# Designing a minibinder for a YolD-like family protein

The target is a YolD-like family protein from Bacillales.

Target sequence: MLKDRGTKKWQGFFLTEHVSMLKKMDIEDRKVRKPVLDEQQKLEINDLLVLSLQDGEPIQITLWLDGFIEEIGPFTITKIAPYKRRLYGLYKGGNHSFSFDSLIGAKRI

Starting binder: SMDEEIAKELKETSEKLIELLKEKLKEEIGSDLSMPIQALIKMFEYIIKKIENGENIEPIAAEFEDILEDTIKILAQ

This is the structural model for those sequences.
């Protein structure tokens, strides 16, 4: 009976959609806006990036990724690709990369 | 010497590229391009510092050529 199956399927679909919508609302509520960096903050971050590139000094990196802040470190910069807007380095014994667009902080360890 | 002439040319060209990048940066304040431009400026400043410290010119010239390609692409945007 199509109406009965359709009704049960639609009721299950509505419950699943409500749970999914509540999860999306919870995720969006926990997201933070991308921090706005002034030019002095950008300069200070770049000083550390290039120092790490030149001297191999490990640094702590702070990233903003789709509403969430992540800290990664110790991280050593091995390549800066300004045109591609990517940074490359070593983290936990492996090669990793991230975008300048996600980069919101750096500090010495 | 030839190394001294190469060093002078690399330093003078790096200084000119820094000036061009600083002008581009004024146009890009607040944009996603400003941090990559500042990275390039800092990298050329290190090249100048290495030249002024009398470091071996061959590795400096290689680093300069790598950075130059990205600089040309960014300035052409």
């Amino acid at each position: 009976m199509l109406k009965d199956r359709g009704t049960k399927k639609w009721q299950g679909f509505f419950l699943t959609e409500h749970v999914s919508m509540l999860k999306k609302m919870d995720i969006e509520d926990r997201k933070v806006r991308k921090p706005v960096l002034d030019e002095q903050q950008k300069l200070e971050i770049n000083d550390l990036l290039v120092l790490s590139l030149q001297d191999g000094e490990p640094i702590q990196i702070t990233l903003w990724l789709d509403g969430f802040i992540e800290e990664i470190g110790p991280f050593t910069i091995t390549k800066i690709a300004p045109y591609k807007r990517r940074l490359y380095g070593l983290y936990k014994g492996g090669n990793h990369s991230f975008s300048f667009d996600s980069l919101i902080g750096a500090k010495r360890i | 010497s030839m190394d001294e002439e190469i060093a002078k040319e690399l330093k003078e060209t790096s200084e000119k590229l820094i000036e061009l990048l600083k002008e581009k940066l004024k146009e890009e304040i607040g944009s996603d391009l400003s941090m990559p431009i500042q990275a390039l400026i800092k990298m050329f400043e290190y090249i100048i510092k290495k030249i002024e410290n009398g470091e071996n010119i061959e590795p400096i010239a290689a680093e300069f050529e790598d950075i130059l390609e990205d600089t040309i692409k960014i300035l052409a945007q």

Every structure and change in binding here is a computed prediction, not a measurement.

## The binder's second and third helices

Problem: What do the binder replacements P36V, Q38H, D70W and I74W do to binding?

Solution: They greatly weaken predicted binding. Originally, P36, D70 and I74 all touch target P82, while Q38 hydrogen-bonds to target E39. The mutant has no reliable placement; two tryptophans may crowd one patch.

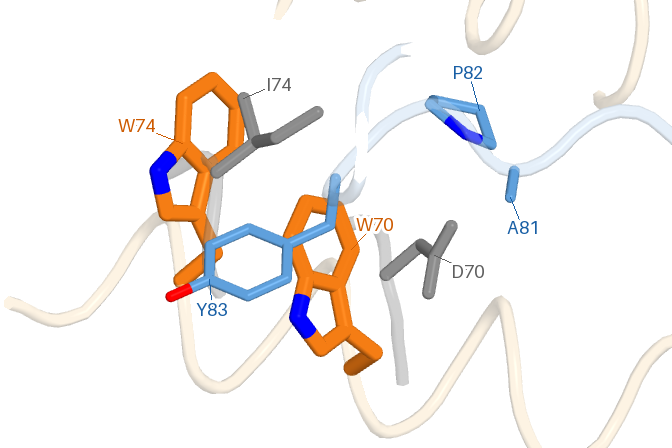
D70W and I74W, overlaid on the earlier pose near target P82 and Y83, with old side chains gray, new ones orange and target residues blue. The close-ups each come from a single predicted structure, whose polar contacts are dashed; some don't hold up in repeat predictions, and the text doesn't count them.

Problem: Would you say M35S, A39N and K73M push affinity up or down?

Solution: Far down, by prediction, and the complex becomes uncertain. M35 and A39 had covered target F100, and K73 target Y83. Polar serine and asparagine probably suit the oily phenylalanine ring poorly.

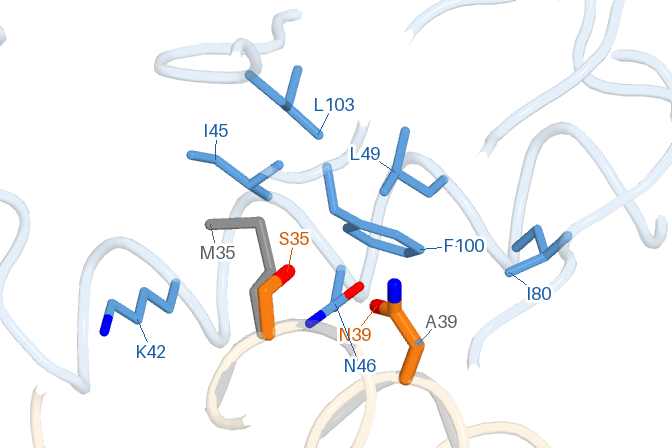
M35S and A39N on the earlier pose, near target I45 and F100.

Problem: Frankly, are Q38M, I47M and I60V bad news for binding?

Solution: Yes, predicted binding suffers badly, with no dependable pose. Methionine cannot make Q38's side-chain hydrogen bonds. I47 and I60 had no steady target contact but might support the fold, so the cause stays open.

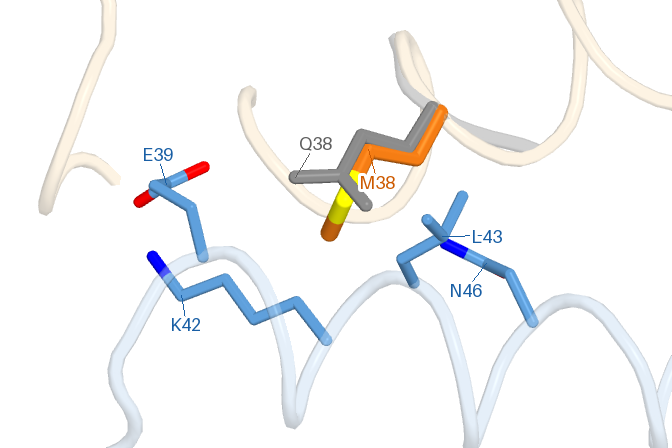
Q38M on the earlier pose, near target E39 and L43.

Problem: What happens to binding with K42F, K50H and D70W?

Solution: It is predicted to weaken sharply, and no trustworthy complex emerges. Binder K42 had paired with target D47, K50 with target Q54, and D70 with target Y83's backbone. Phenylalanine cannot keep that first pairing, a salt bridge between opposite charges, which may contribute.

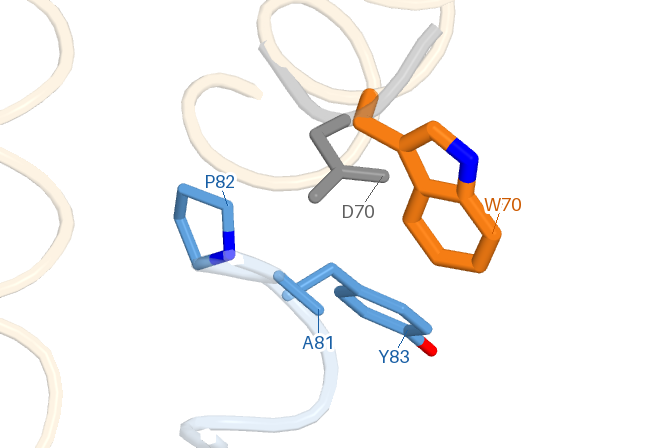
D70W on the earlier pose, near target P82 and Y83.

## Around target K42, N46 and F100

Problem: In your opinion, does S34E move affinity up or down?

Solution: Up, in the prediction. Serine's hydrogen bond to target K42 becomes a salt bridge with added packing, plausibly because glutamate is longer and negative. Although the binder's loop lets go of target E39, this mutant becomes the running best.

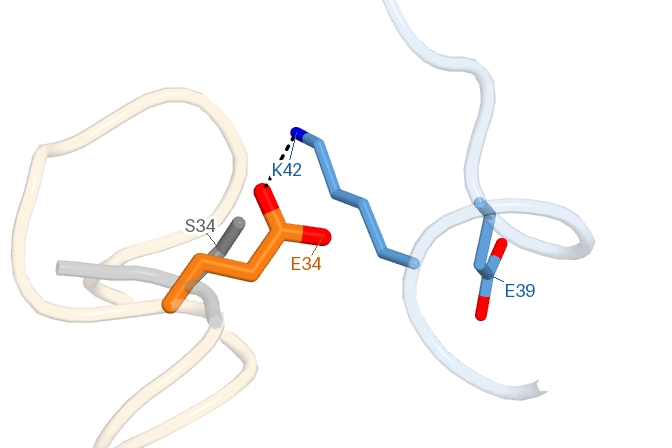
S34E beside target E39 and K42.

Problem: Honestly, do M35Y, A39T, M43Y and I74L spell trouble?

Solution: Yes, expected binding falls steeply, leaving no credible placement. The old side chains met hydrophobic target residues, including I45, V50, P82 and F100. Bulkier replacements bearing hydroxyl groups may fit there poorly.

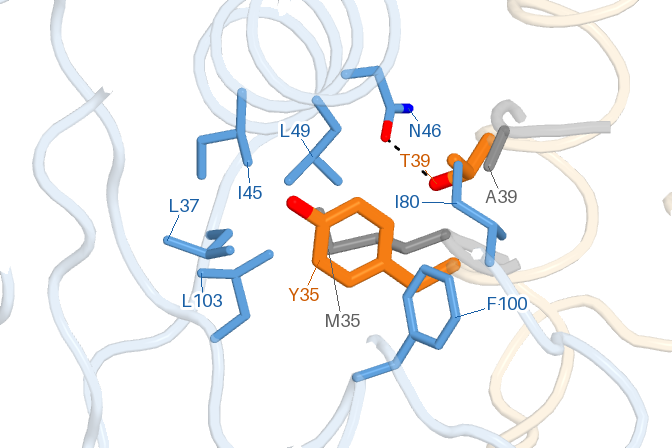
M35Y and A39T near target I45, N46 and F100.

Problem: What do E19A, E34S, Q38M and N56D do to binding?

Solution: Nothing notable; predicted binding holds steady and the running best stays. Position 34 gives up its salt bridge, while M38 spreads across target E39, K42, L43 and N46, perhaps compensating. Positions 19 and 56 make no lasting target contact.

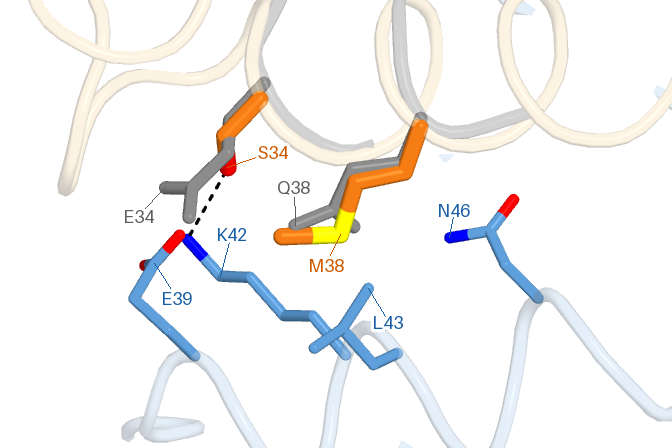
Q38M and E34S beside target E39, K42, L43 and N46.

Problem: Which way would you expect D32E, Q38M and D70E to push affinity?

Solution: Predicted affinity goes up, and all three join the running best. M38 lies against target K42, L43 and N46, this time with E34 retained. E32 preserves the salt bridge to target R85, and E70 holds target Y83's backbone while reaching target A81. Better packing may help, but no single replacement can claim the gain.

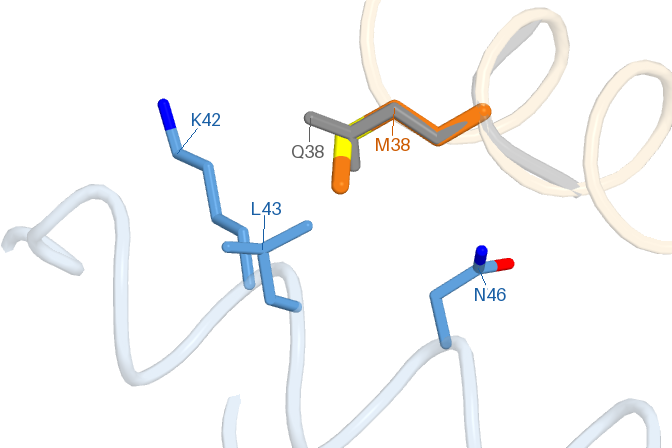
Q38M beside target K42, L43 and N46.

Problem: Plainly put, are E32N, M35W and E63N bad news?

Solution: Yes, modelled binding suffers greatly. W35 reaches additional target residues, L37 and L103, and N63 still meets target Q54, but the salt bridges from positions 32 and 34 disappear. Tryptophan may displace its neighbors: touching more of the target need not mean fitting better.

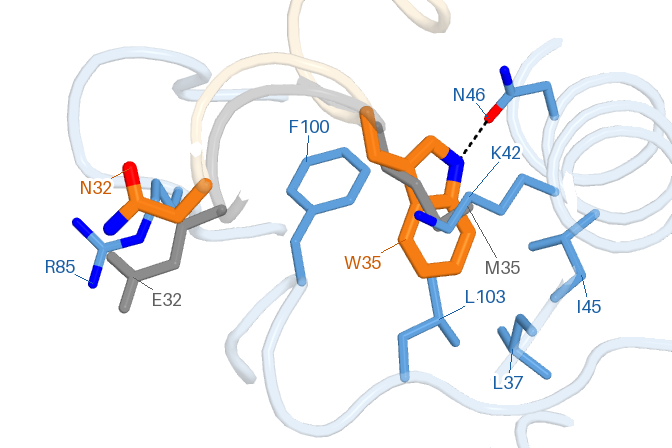
M35W and E32N with target L37, K42, R85 and F100.

Problem: How does binding respond to E12G, E27K, M43Q and L68K?

Solution: It is predicted to strengthen, so all four enter the running best. Q43 keeps methionine's contact with target V50 and adds target L53, while A39 regains target F100. The other replacements never steadily touch the target, though they could act through the fold or overall charge.

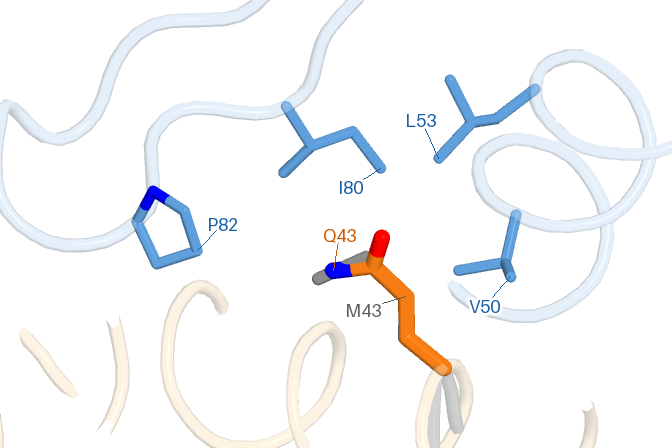
M43Q near target V50 and L53.

## Around target P82, Y83 and R85

Problem: What is your view: does E70L send affinity up or down?

Solution: Far down, as computed. Leucine rests on target P82 and Y83 but loses glutamate's hydrogen bond to the latter's backbone, and I74 slips off that tyrosine. This suggests position 70 prefers a polar, perhaps acidic, side chain.

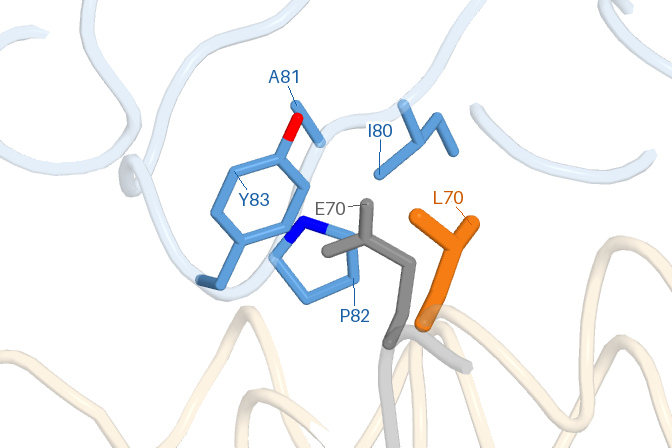
E70L beside target P82 and Y83.

Problem: Frankly, does E32N hurt binding?

Solution: No, the prediction is neutral, and the running best stands. Asparagine still leans on target R85 without forming a salt bridge, so this charge pair appears dispensable.

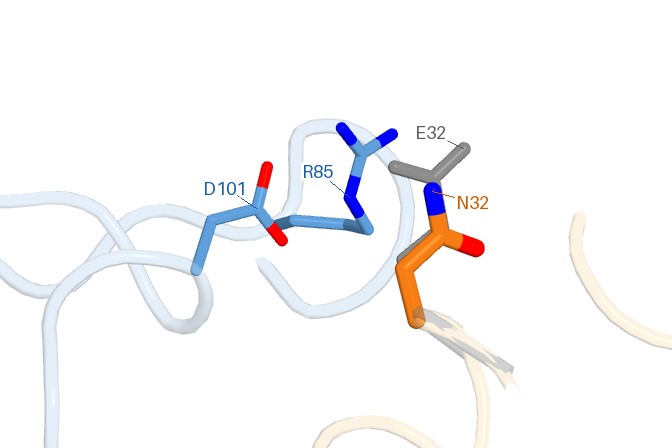
E32N near target R85 and D101.

Problem: What do L33D, K73W and I74W do to binding?

Solution: They severely weaken modelled binding. Position 33 trades packing against target R85 for a salt bridge, while E32 and P36 lose their packing there. Both tryptophans keep their predecessors' partners around target Y83. Added bulk or the disturbance near the arginine could be responsible.

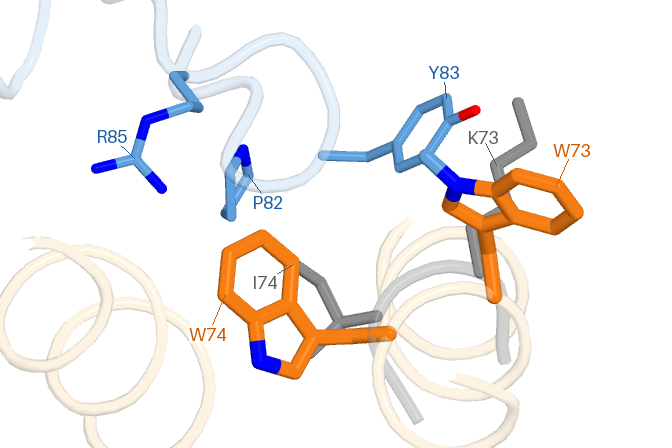
I74W and K73W near target P82, Y83 and R85.

Problem: Would you guess that P36Q, K42E, E63I and Q77H raise or lower affinity?

Solution: They lower predicted affinity drastically, leaving the pose unresolved. P36 had nestled against target P82, R85 and F100, and Q77 against target Y83. K42E would set a negative charge against target D47, and isoleucine cannot keep E63's hydrogen bond to target Q54; both are plausible costs.

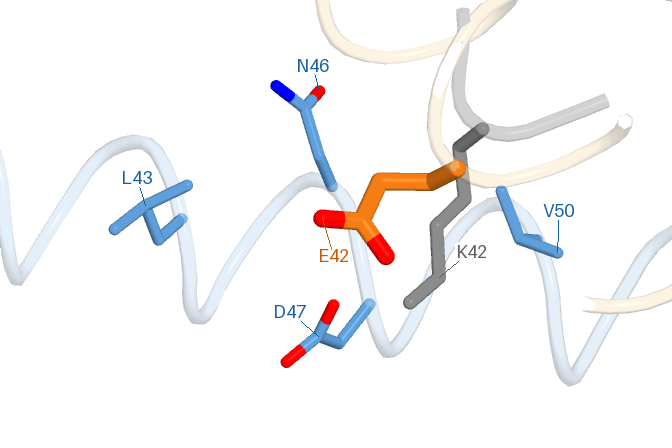
K42E near target D47 and V50.

Problem: Honestly, is Q77A bad news?

Solution: No, expected binding hardly moves, and the running best is unchanged. Alanine only grazes target Y83, where glutamine had rested, so this terminal contact seems to matter little.

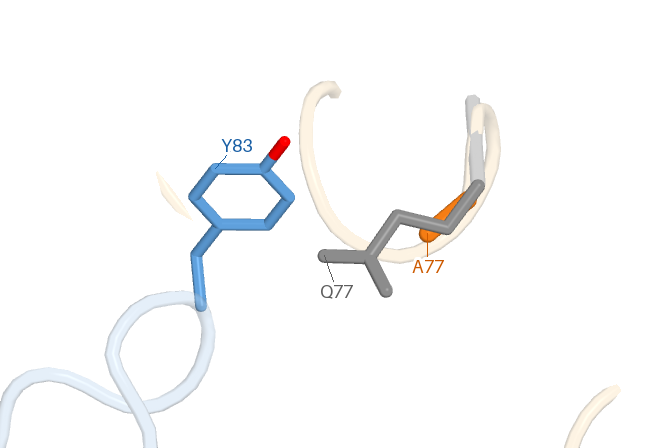
Q77A beside target Y83.

Problem: What becomes of binding with A7G, E32P, I47V and E70D?

Solution: It holds steady in the prediction, and none is carried forward. P32 still touches target R85 and D70 target P82; positions 7 and 47 have no steady target partner. Position 70 loses its hydrogen bond, so that bond alone probably does not explain the leucine result.

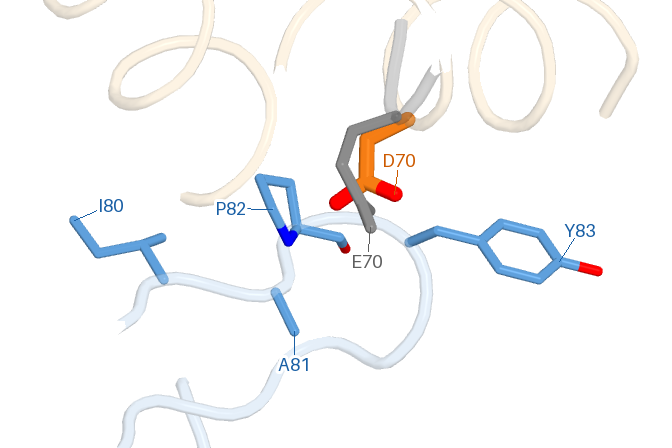
E70D near target P82 and Y83.

## The middle of the binder's second helix

Problem: Do you think M38S, Y46E and Q77R push affinity up or down?

Solution: Steeply down, by prediction, with no convincing complex. M38 had covered target L43 and N46, Y46 target V50 and Q54, and Q77 target Y83. Serine and glutamate probably offer too little nonpolar surface along the target's helix.

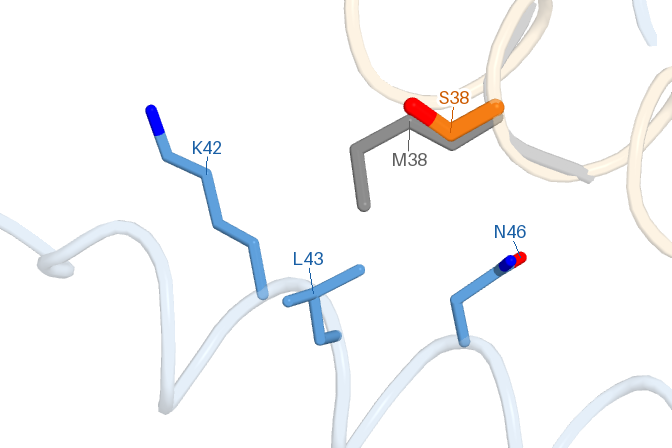
M38S on the earlier pose, near target K42, L43 and N46.

Problem: Candidly, do A39I, E63D and K73Y harm binding?

Solution: Yes, computed binding suffers heavily. I39 reaches target I80 but lacks alanine's backbone hydrogen bond to target N46, and M35 leaves target I45. The shorter D63 misses target Q54, while Y73 stays on target Y83. Crowding at 39 or lost reach at 63 may be the cause.

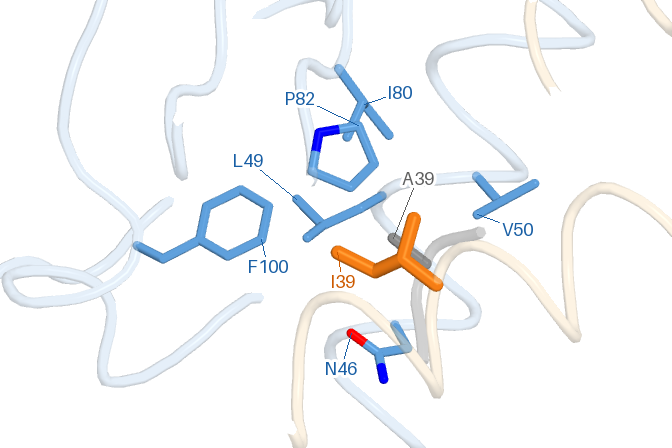
A39I among target N46, I80 and F100.

Problem: What do E32G, A39R and K50R do to binding?

Solution: They greatly weaken predicted binding, and the binder cannot be placed reliably. E32 had paired with target R85, and K50 with target Q54. A39 sat close against target N46 and F100, where a long, charged arginine likely lacks room.

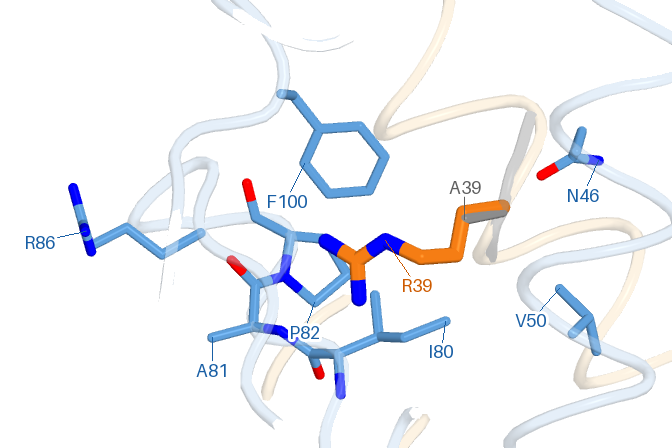
A39R on the earlier pose, near target N46, I80 and F100.

## What this target wants from a binder

The overall best design carries E12G, E27K, D32E, S34E, Q38M, M43Q, L68K and D70E. It is predicted to bind far better than the starting binder, with a confidently modelled interface.

Final binder: SMDEEIAKELKGTSEKLIELLKEKLKKEIGSELEMPIMALIKQFEYIIKKIENGENIEPIAAEFEDIKEETIKILAQ

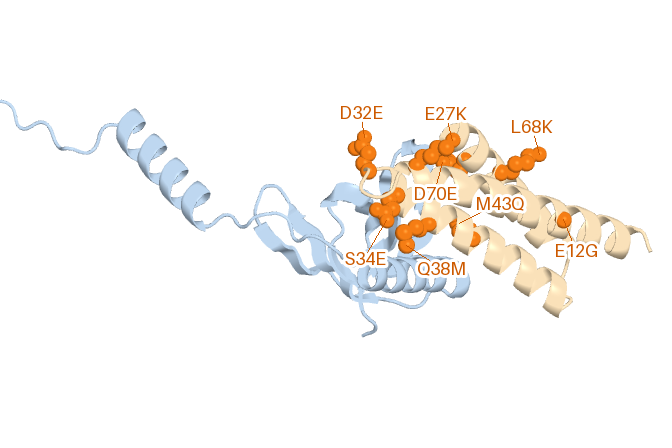
The final complex, with the target pale blue, the binder pale orange and side chains that differ from the start as orange spheres.

The predictions favor a second helix with compact, nonpolar M35, P36 and A39 around target F100, and M38, Q43 and Y46 lying along the target's helix. They favor complementary charges beside these: binder E34 against target K42, and binder K42 against target D47. Polar K50 and E63 reach target Q54, while an acidic residue at 70 and hydrophobic I74 meet target P82 and Y83. Positions 32 and 77 look tolerant.

They disfavor leucine at 70 and, less certainly because these came in groups, aromatics at 35, anything larger than alanine at 39, losing the positive charge at 42, and tryptophans near target Y83.